# Side chain by side chain: a minibinder for a peptidase M15A domain protein

The target is a peptidase M15A C-terminal domain-containing protein from Candidatus Methylumidiphilus alinenensis, possibly just one domain of it: MNRRVFLQCVAAGAAACALDWPGPAVAGNPPPRALWLLRGKEWGLLDIEAERDYRTACWLLRDTLKGQTAQASLRLLQTAAWMQAFLALYQVHRPFVVHSGFRTRFTNELAGGAKASLHMLDPQGFFHAMDIHMDGISPEYLGRLAALARQGGVGFYTDRKNGFVHIDDGRVRYWRG

The starting design is a 63-residue minibinder with three helices: SLLNWLLKNVEDPDEMADIMQTYLELQIELAKSMGNKEKEKEVKAKLKQVKKAYKAFKKMRKQ

Predicted structure:
Amino acid sequence: MNRRVFLQCVAAGAAACALDWPGPAVAGNPPPRALWLLRGKEWGLLDIEAERDYRTACWLLRDTLKGQTAQASLRLLQTAAWMQAFLALYQVHRPFVVHSGFRTRFTNELAGGAKASLHMLDPQGFFHAMDIHMDGISPEYLGRLAALARQGGVGFYTDRKNGFVHIDDGRVRYWRG
Amino acid sequence: SLLNWLLKNVEDPDEMADIMQTYLELQIELAKSMGNKEKEKEVKAKLKQVKKAYKAFKKMRKQ
Repeated sequence: MNRRVFLQCVAAGAAACALDWPGPAVAGNPPPRALWLLRGKEWGLLDIEAERDYRTACWLLRDTLKGQTAQASLRLLQTAAWMQAFLALYQVHRPFVVHSGFRTRFTNELAGGAKASLHMLDPQGFFHAMDIHMDGISPEYLGRLAALARQGGVGFYTDRKNGFVHIDDGRVRYWRG
Repeated sequence: SLLNWLLKNVEDPDEMADIMQTYLELQIELAKSMGNKEKEKEVKAKLKQVKKAYKAFKKMRKQ
């Protein structure tokens, strides 16, 4: 197996098993549950698997232009929680500042979003994307961190003053906006 | 651990190498931002080792 040969080559003195890694959600490993979201003056430090806190996450991620709340994909929230758990291992404890979450068709068209945007609802009534930044951590860093999760798409909107990263739980893919 | 996760979830050794290198680069950047020079040096050594191992692996695959 070619990957076993590669790992054997790395094993010379490296304590690779000592690398801290919270792990994305997989069978047999409980995923990180804590998610700290900030939007304007509203915020929550949330257990995304507790019903009340899940509803608060959906509220914070609502379409604020139309005043409409919808259900977030749990996989999306787990990816965001994983990113914060990763940073917390290294003593970074800060909220994601939400730029966008759920978009109605109206809001998506106004934002110039794709017709099949994962910010809009799927046929089961869930949205699958959020646009975020974290103060003190570059959006470029956040995008590279999200890419490590391999849980979906990552959009780098980082070459601007108010930069952010798009994360979703669709196909693994990367782009710059 | 990262190695255990990679063994369970990633088939492509080129992808494994990319994930390992990206992880270590992110750790270096974080250590720098926090002023932790000891951690920065430690992670840089691990990154160098991974790059060397991947280069050797690619050479072996080519035969």

The site includes the target's N-terminal stretch, with F6, V10 and W21, and a hydrophobic surface formed by F86, Y90, Y141, L145 and L148. Nearby, target R144 and R150 supply positive charge. All structures and binding effects here are computed, so experiments could tell a different story.

## Trial 1

What does L26K/V50M do to the starting design? It ranks far lower, and the start remains the running best.

Binder L26, in helix 2, nestles against target Y141, R144 and L145, while V50 in helix 3 only grazes target F6 and V10. The variant cannot be placed reliably. Burying lysine's charge is a likely cost, though the two changes are not separated.

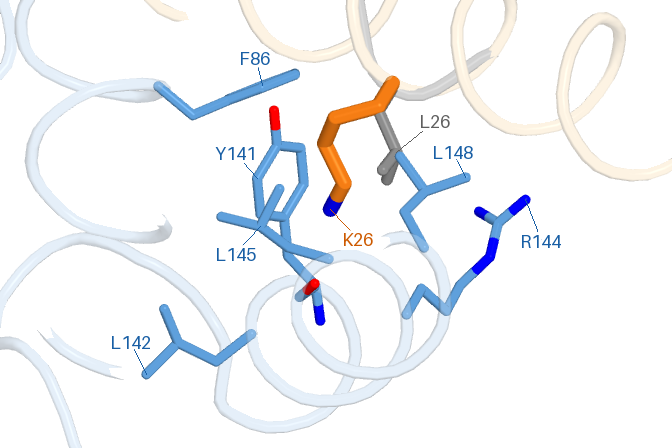
L26K overlaid on the earlier pose, with the old side chain gray, the new one orange, and target residues including Y141, R144 and L145 blue. These views use one predicted model apiece and draw its polar contacts as dashes; the description keeps to bonds found in a majority of the models.

## Trial 2

Does K46Q, in helix 3, matter? Predicted affinity is about the same, so it is not kept.

The lysine skims target A15 and L19, and the neutral glutamine rests against target C17. The charge seems dispensable here.

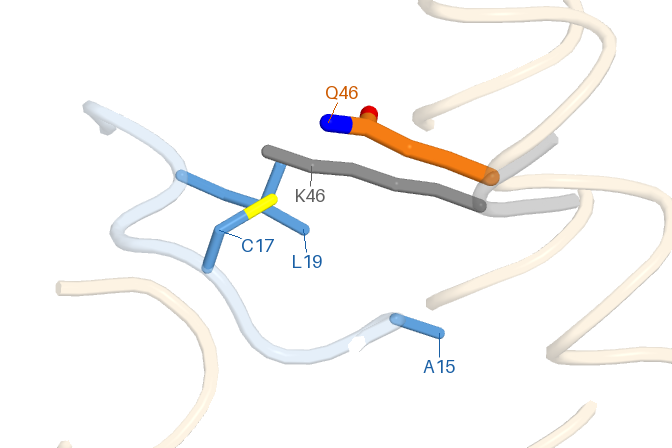
K46Q beside target A15, C17 and L19.

## Trial 3

How does Q27W fare in helix 2? It ranks about level with the running best, which stays.

Glutamine hydrogen-bonds to target Y90. Tryptophan gives up that bond but still touches the ring and reaches target C17 and L19, so added packing may offset the loss.

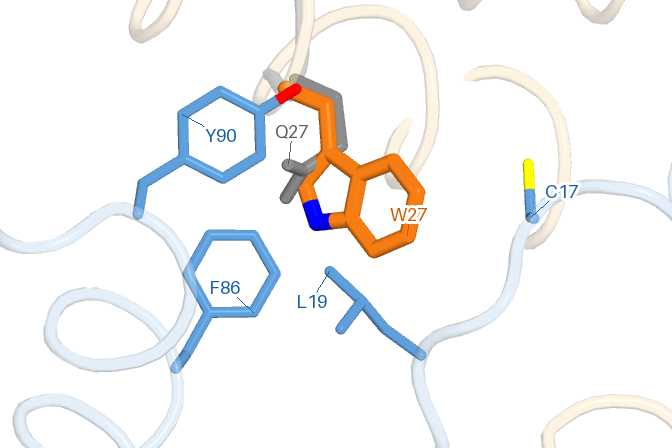
Q27W with target C17, L19, F86 and Y90.

## Trial 4

What about L30I, a turn further along? It is roughly a tie by the score, and leucine is retained.

Leucine touches target L87 and Y90, whereas isoleucine, equally hydrophobic but branched closer to the backbone, holds only Y90. That appears to be enough.

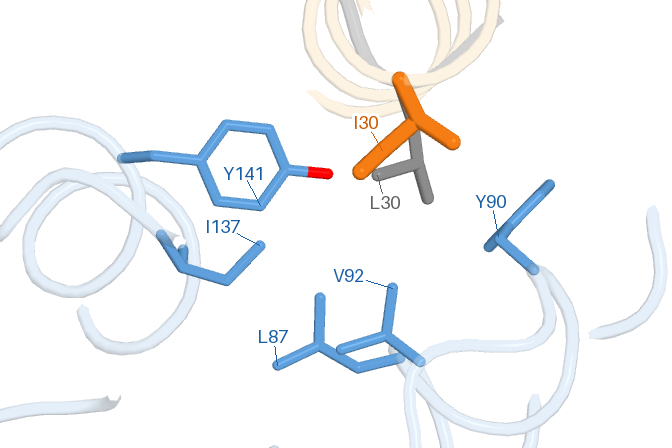
L30I near target L87 and Y90.

## Trial 5

What happens with M34V, late in helix 2? It is predicted to boost binding greatly and becomes the running best.

Methionine lies against target Y90 and Q91, while valine only brushes Y90 and V92. Elsewhere, binder L2 and Y23 trade target L19 for C17, and binder Q27 gains target F86. The shorter side chain may let the rest of the interface settle better.

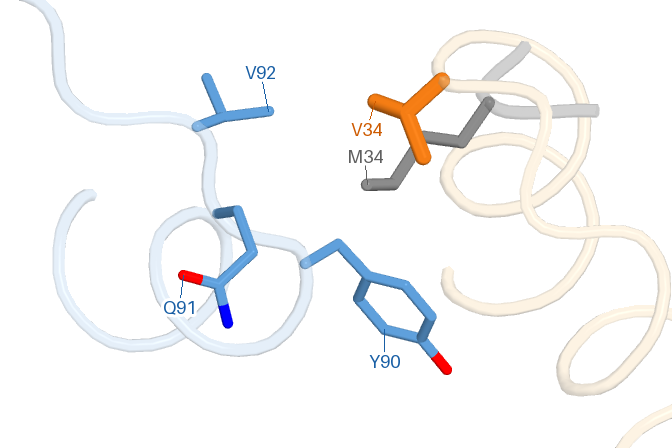
M34V with target Y90, Q91 and V92.

## Trial 6

How does L26Y compare with this running best? It underperforms badly in silico and is dropped.

Leucine sits among target F86, Y141, R144, L145 and L148, with a backbone hydrogen bond to Y141. The tyrosine variant has no dependable binding mode, suggesting that the pocket cannot take a bulky ring with a polar tip.

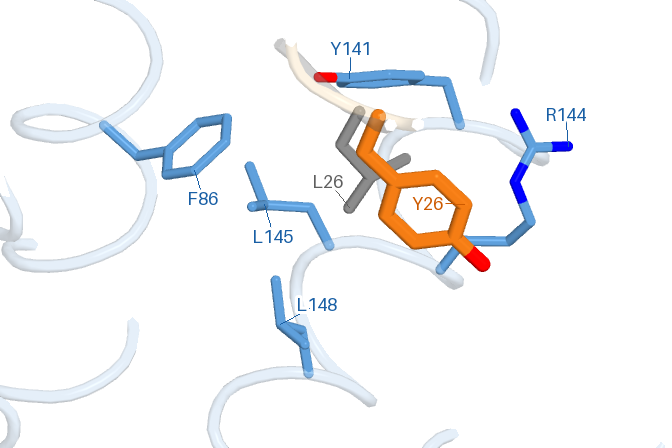
L26Y among target F86, Y141, R144, L145 and L148.

## Trial 7

What is the effect of E15F/K39L? Predicted affinity is far lower, and neither change is kept.

Binder E15 in helix 2 forms a salt bridge with target R150, and K39 in helix 3 leans on target Y90. The variant's placement is uncertain. Phenylalanine cannot make that bridge, but either change could be responsible.

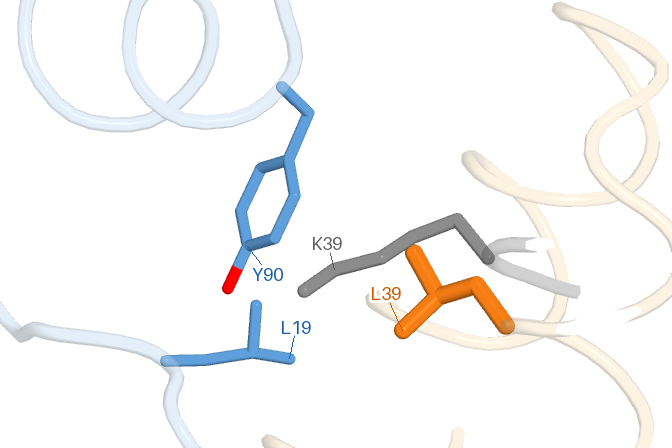
K39L with target L19 and Y90.

## Trial 8

Where does N4A/L24V land? It ranks lower and is set aside.

Position 4, in helix 1, has no lasting target contact before or after. Binder L24 in helix 2 lightly meets target A16 and C17, which the shorter valine no longer does. Such small differences do not clearly explain the drop.

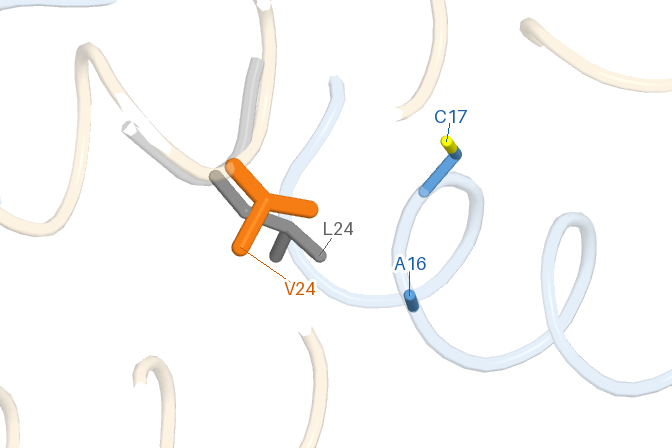
L24V near target A16 and C17.

## Trial 9

And L30Q/R61T? The pair is far inferior by the score and is discarded.

Binder L30 lies against target F86, L87 and Y90, and R61 in helix 3 touches target M1. No reliable arrangement emerges for the variant. A polar amide plausibly suits the hydrophobic patch less than leucine or isoleucine does, although R61T may contribute.

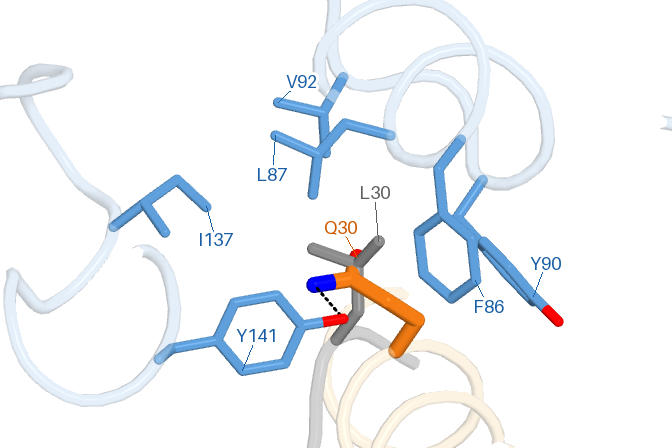
L30Q with target F86, L87 and Y90.

## Trial 10

What comes of I19N/Q27T, both in helix 2? They are predicted to diminish binding sharply, so the running best stands.

Binder position 19 moves from target R150 to W21. At 27, threonine touches target C17 and Y90 but lacks glutamine's F86 contact and hydrogen bond to Y90, perhaps because it is too short. Either change could carry the cost.

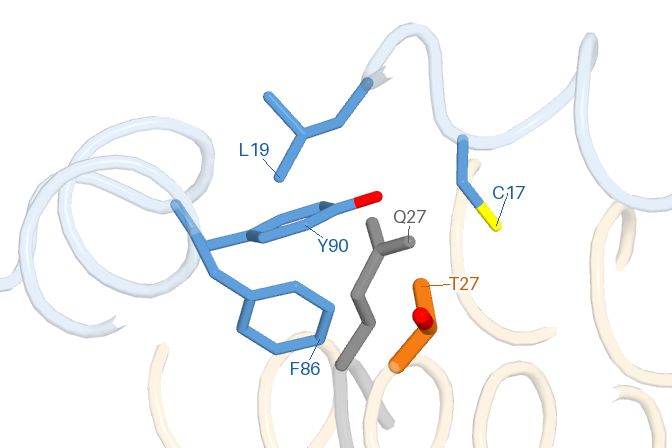
Q27T beside target C17, F86 and Y90.

## Trial 11

How does I19V/L26P do? It ranks far lower and is left behind.

Valine shortens the side chain that meets target R150, while proline replaces the leucine in the target's Y141 pocket. The new contacts cannot be modelled with confidence. Proline, which lacks the amide hydrogen a helix relies on, is the likelier culprit.

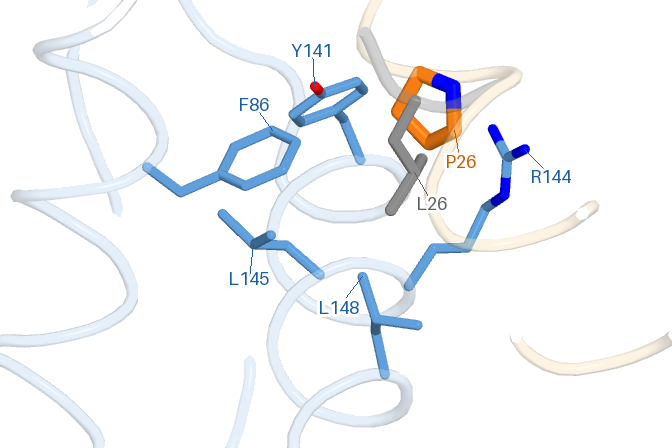
L26P overlaid on the earlier pose, with target F86, Y141, L145 and L148.

## Trial 12

Does M16A/F57Y make a difference? It underperforms in silico and is not adopted.

Binder M16 in helix 2 grazes target F6, and F57 in helix 3 rests on target M1 and F6. Neither replacement keeps a steady contact, so the pair probably loosens the hold on the target's N-terminus.

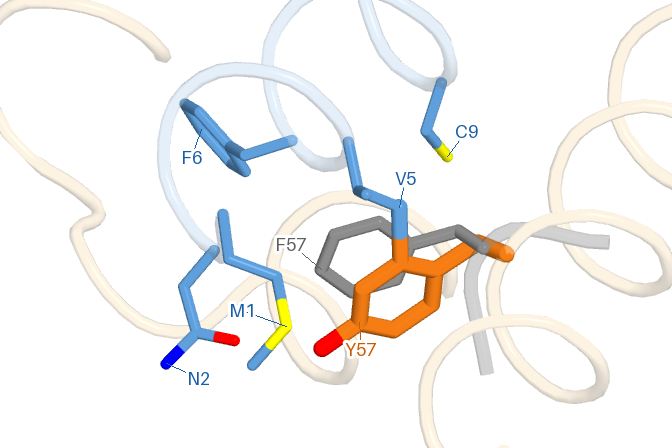
F57Y near target M1, V5 and F6.

## Trial 13

What does V34Y/F57V bring? Predicted affinity is much lower, leaving the running best in place.

Tyrosine adds bulk where valine just reaches target Y90 and V92, and F57V removes the ring beside target M1 and F6. With no trustworthy model of the complex, crowding and lost packing are both possible causes.

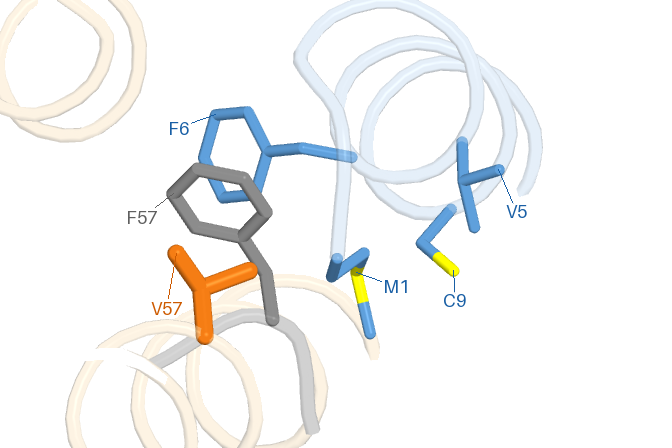
F57V with target M1, V5, F6 and C9.

## Trial 14

What about V34A alone? It is far inferior by the score, and valine stays.

Alanine loses the light touch on target Y90 and V92. Binder A31 also leaves Y90, and binder L2 and Y23 leave target C17. Since methionine ranks below valine too, this position seems to favor an intermediate size.

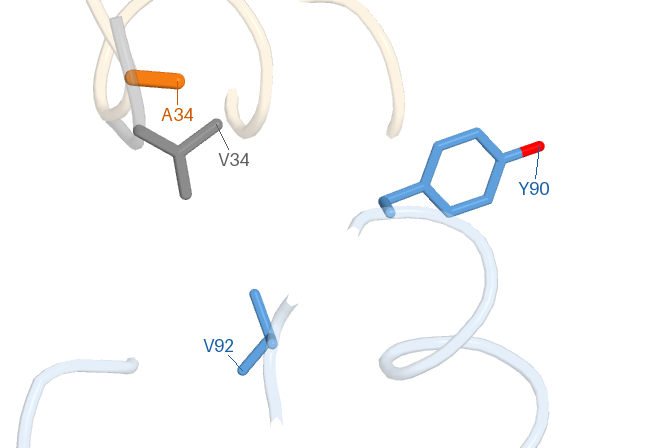
V34A beside target Y90 and V92.

## Trial 15

Where does Q27I rank? Far lower, so it is not carried forward.

Isoleucine still touches target F86 and Y90 but cannot hydrogen-bond to the tyrosine, and binder L30 loses F86. The bond probably matters. Tryptophan does without it in trial 3, but in an earlier design and with a broader surface that may compensate.

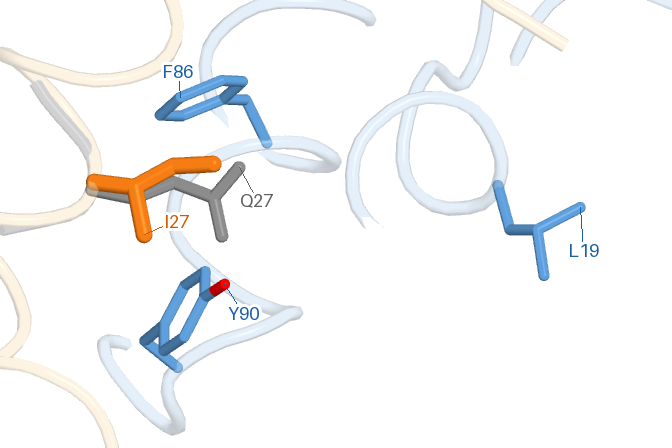
Q27I with target L19, F86 and Y90.

## Trial 16

How does L24F/Q27E perform? It outperforms the running best in silico and takes its place.

Where leucine skims target A16 and C17, binder F24 meets target W21, aromatic against aromatic. Binder E27 loses target F86 but keeps a hydrogen bond to Y90, whose hydroxyl suits a carboxylate. The binder also shifts, moving its L2 from target C17 and W21 to W82 and A85. Neither change can take sole credit.

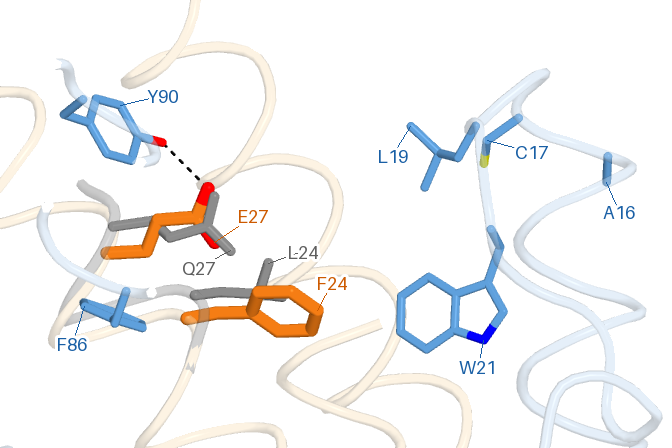
L24F/Q27E with target C17, W21, F86 and Y90.

## Trial 17

What follows from D18S/I19T in helix 2? Predicted affinity is lower, and the pair is dropped.

Serine loses aspartate's faint contact with target R150. Threonine hydrogen-bonds to R150, where isoleucine simply packs, and touches target W21. The binder shifts and its L2 loses target W82 and A85, which may outweigh the new bond.

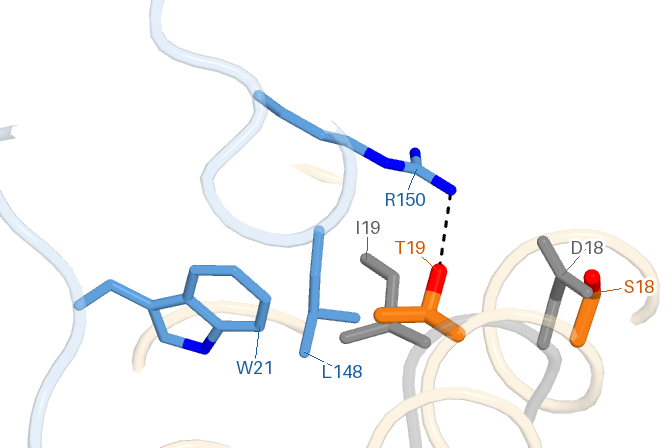
D18S/I19T near target W21, L148 and R150.

## Trial 18

How does E15I/L26H compare? It is predicted to diminish binding greatly and is not kept.

The pair removes the acid that bridges to target R150 and puts a polar ring at the position facing target F86, Y141 and L145. The variant's placement is unreliable, and both changes are plausible causes.

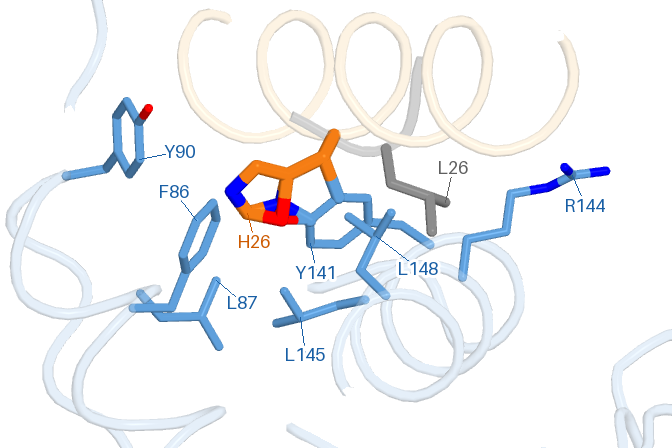
L26H among target F86, Y141, L145 and L148.

## Trial 19

What does A17D/A31P do in helix 2? It ranks far lower, and the running best holds.

Binder A17 sits against target F6, a contact the charged aspartate loses. Proline at 31 touches target Y90 as alanine does, but may distort the helix. The binder shifts, and its L2 parts from target W82 and A85. The two effects cannot be separated.

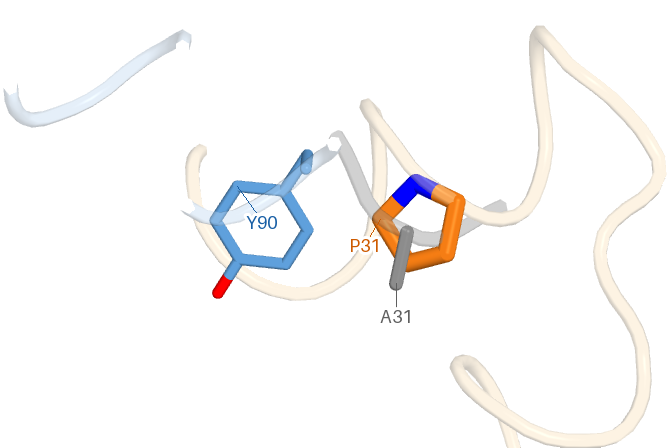
A31P beside target Y90.

## What this target wants

The best design overall carries L24F/Q27E/M34V, ranks far higher than the start and has a confidently predicted interface: SLLNWLLKNVEDPDEMADIMQTYFELEIELAKSVGNKEKEKEVKAKLKQVKKAYKAFKKMRKQ

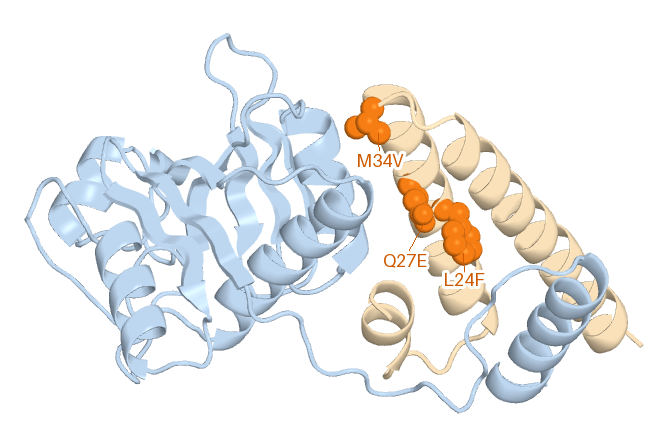
The final complex, with the target pale blue, the binder pale orange and the L24F/Q27E/M34V side chains as orange spheres.

The predictions favor an interface built around binder helix 2. At its center is L26, in the pocket of target F86, Y141, L145 and L148. Every variant replacing it ranks far lower, though only tyrosine is tested alone. Around target Y90, they favor a hydrophobic residue at binder position 30, a compact valine at 34 and a hydrogen-bond partner at 27. The best combination pairs E27 with an aromatic F24 against target W21.

Evidence from paired changes also supports keeping binder E15 and I19 by target R150, and binder M16, A17 and F57 around target F6. In the final model, binder L2, W5 and L6 add hydrophobic packing around target W82.

The predictions argue against charged or polar groups at 26 and 30, extra bulk at 26, alanine at 34 and isoleucine at 27. Proline in helix 2 is probably best avoided too.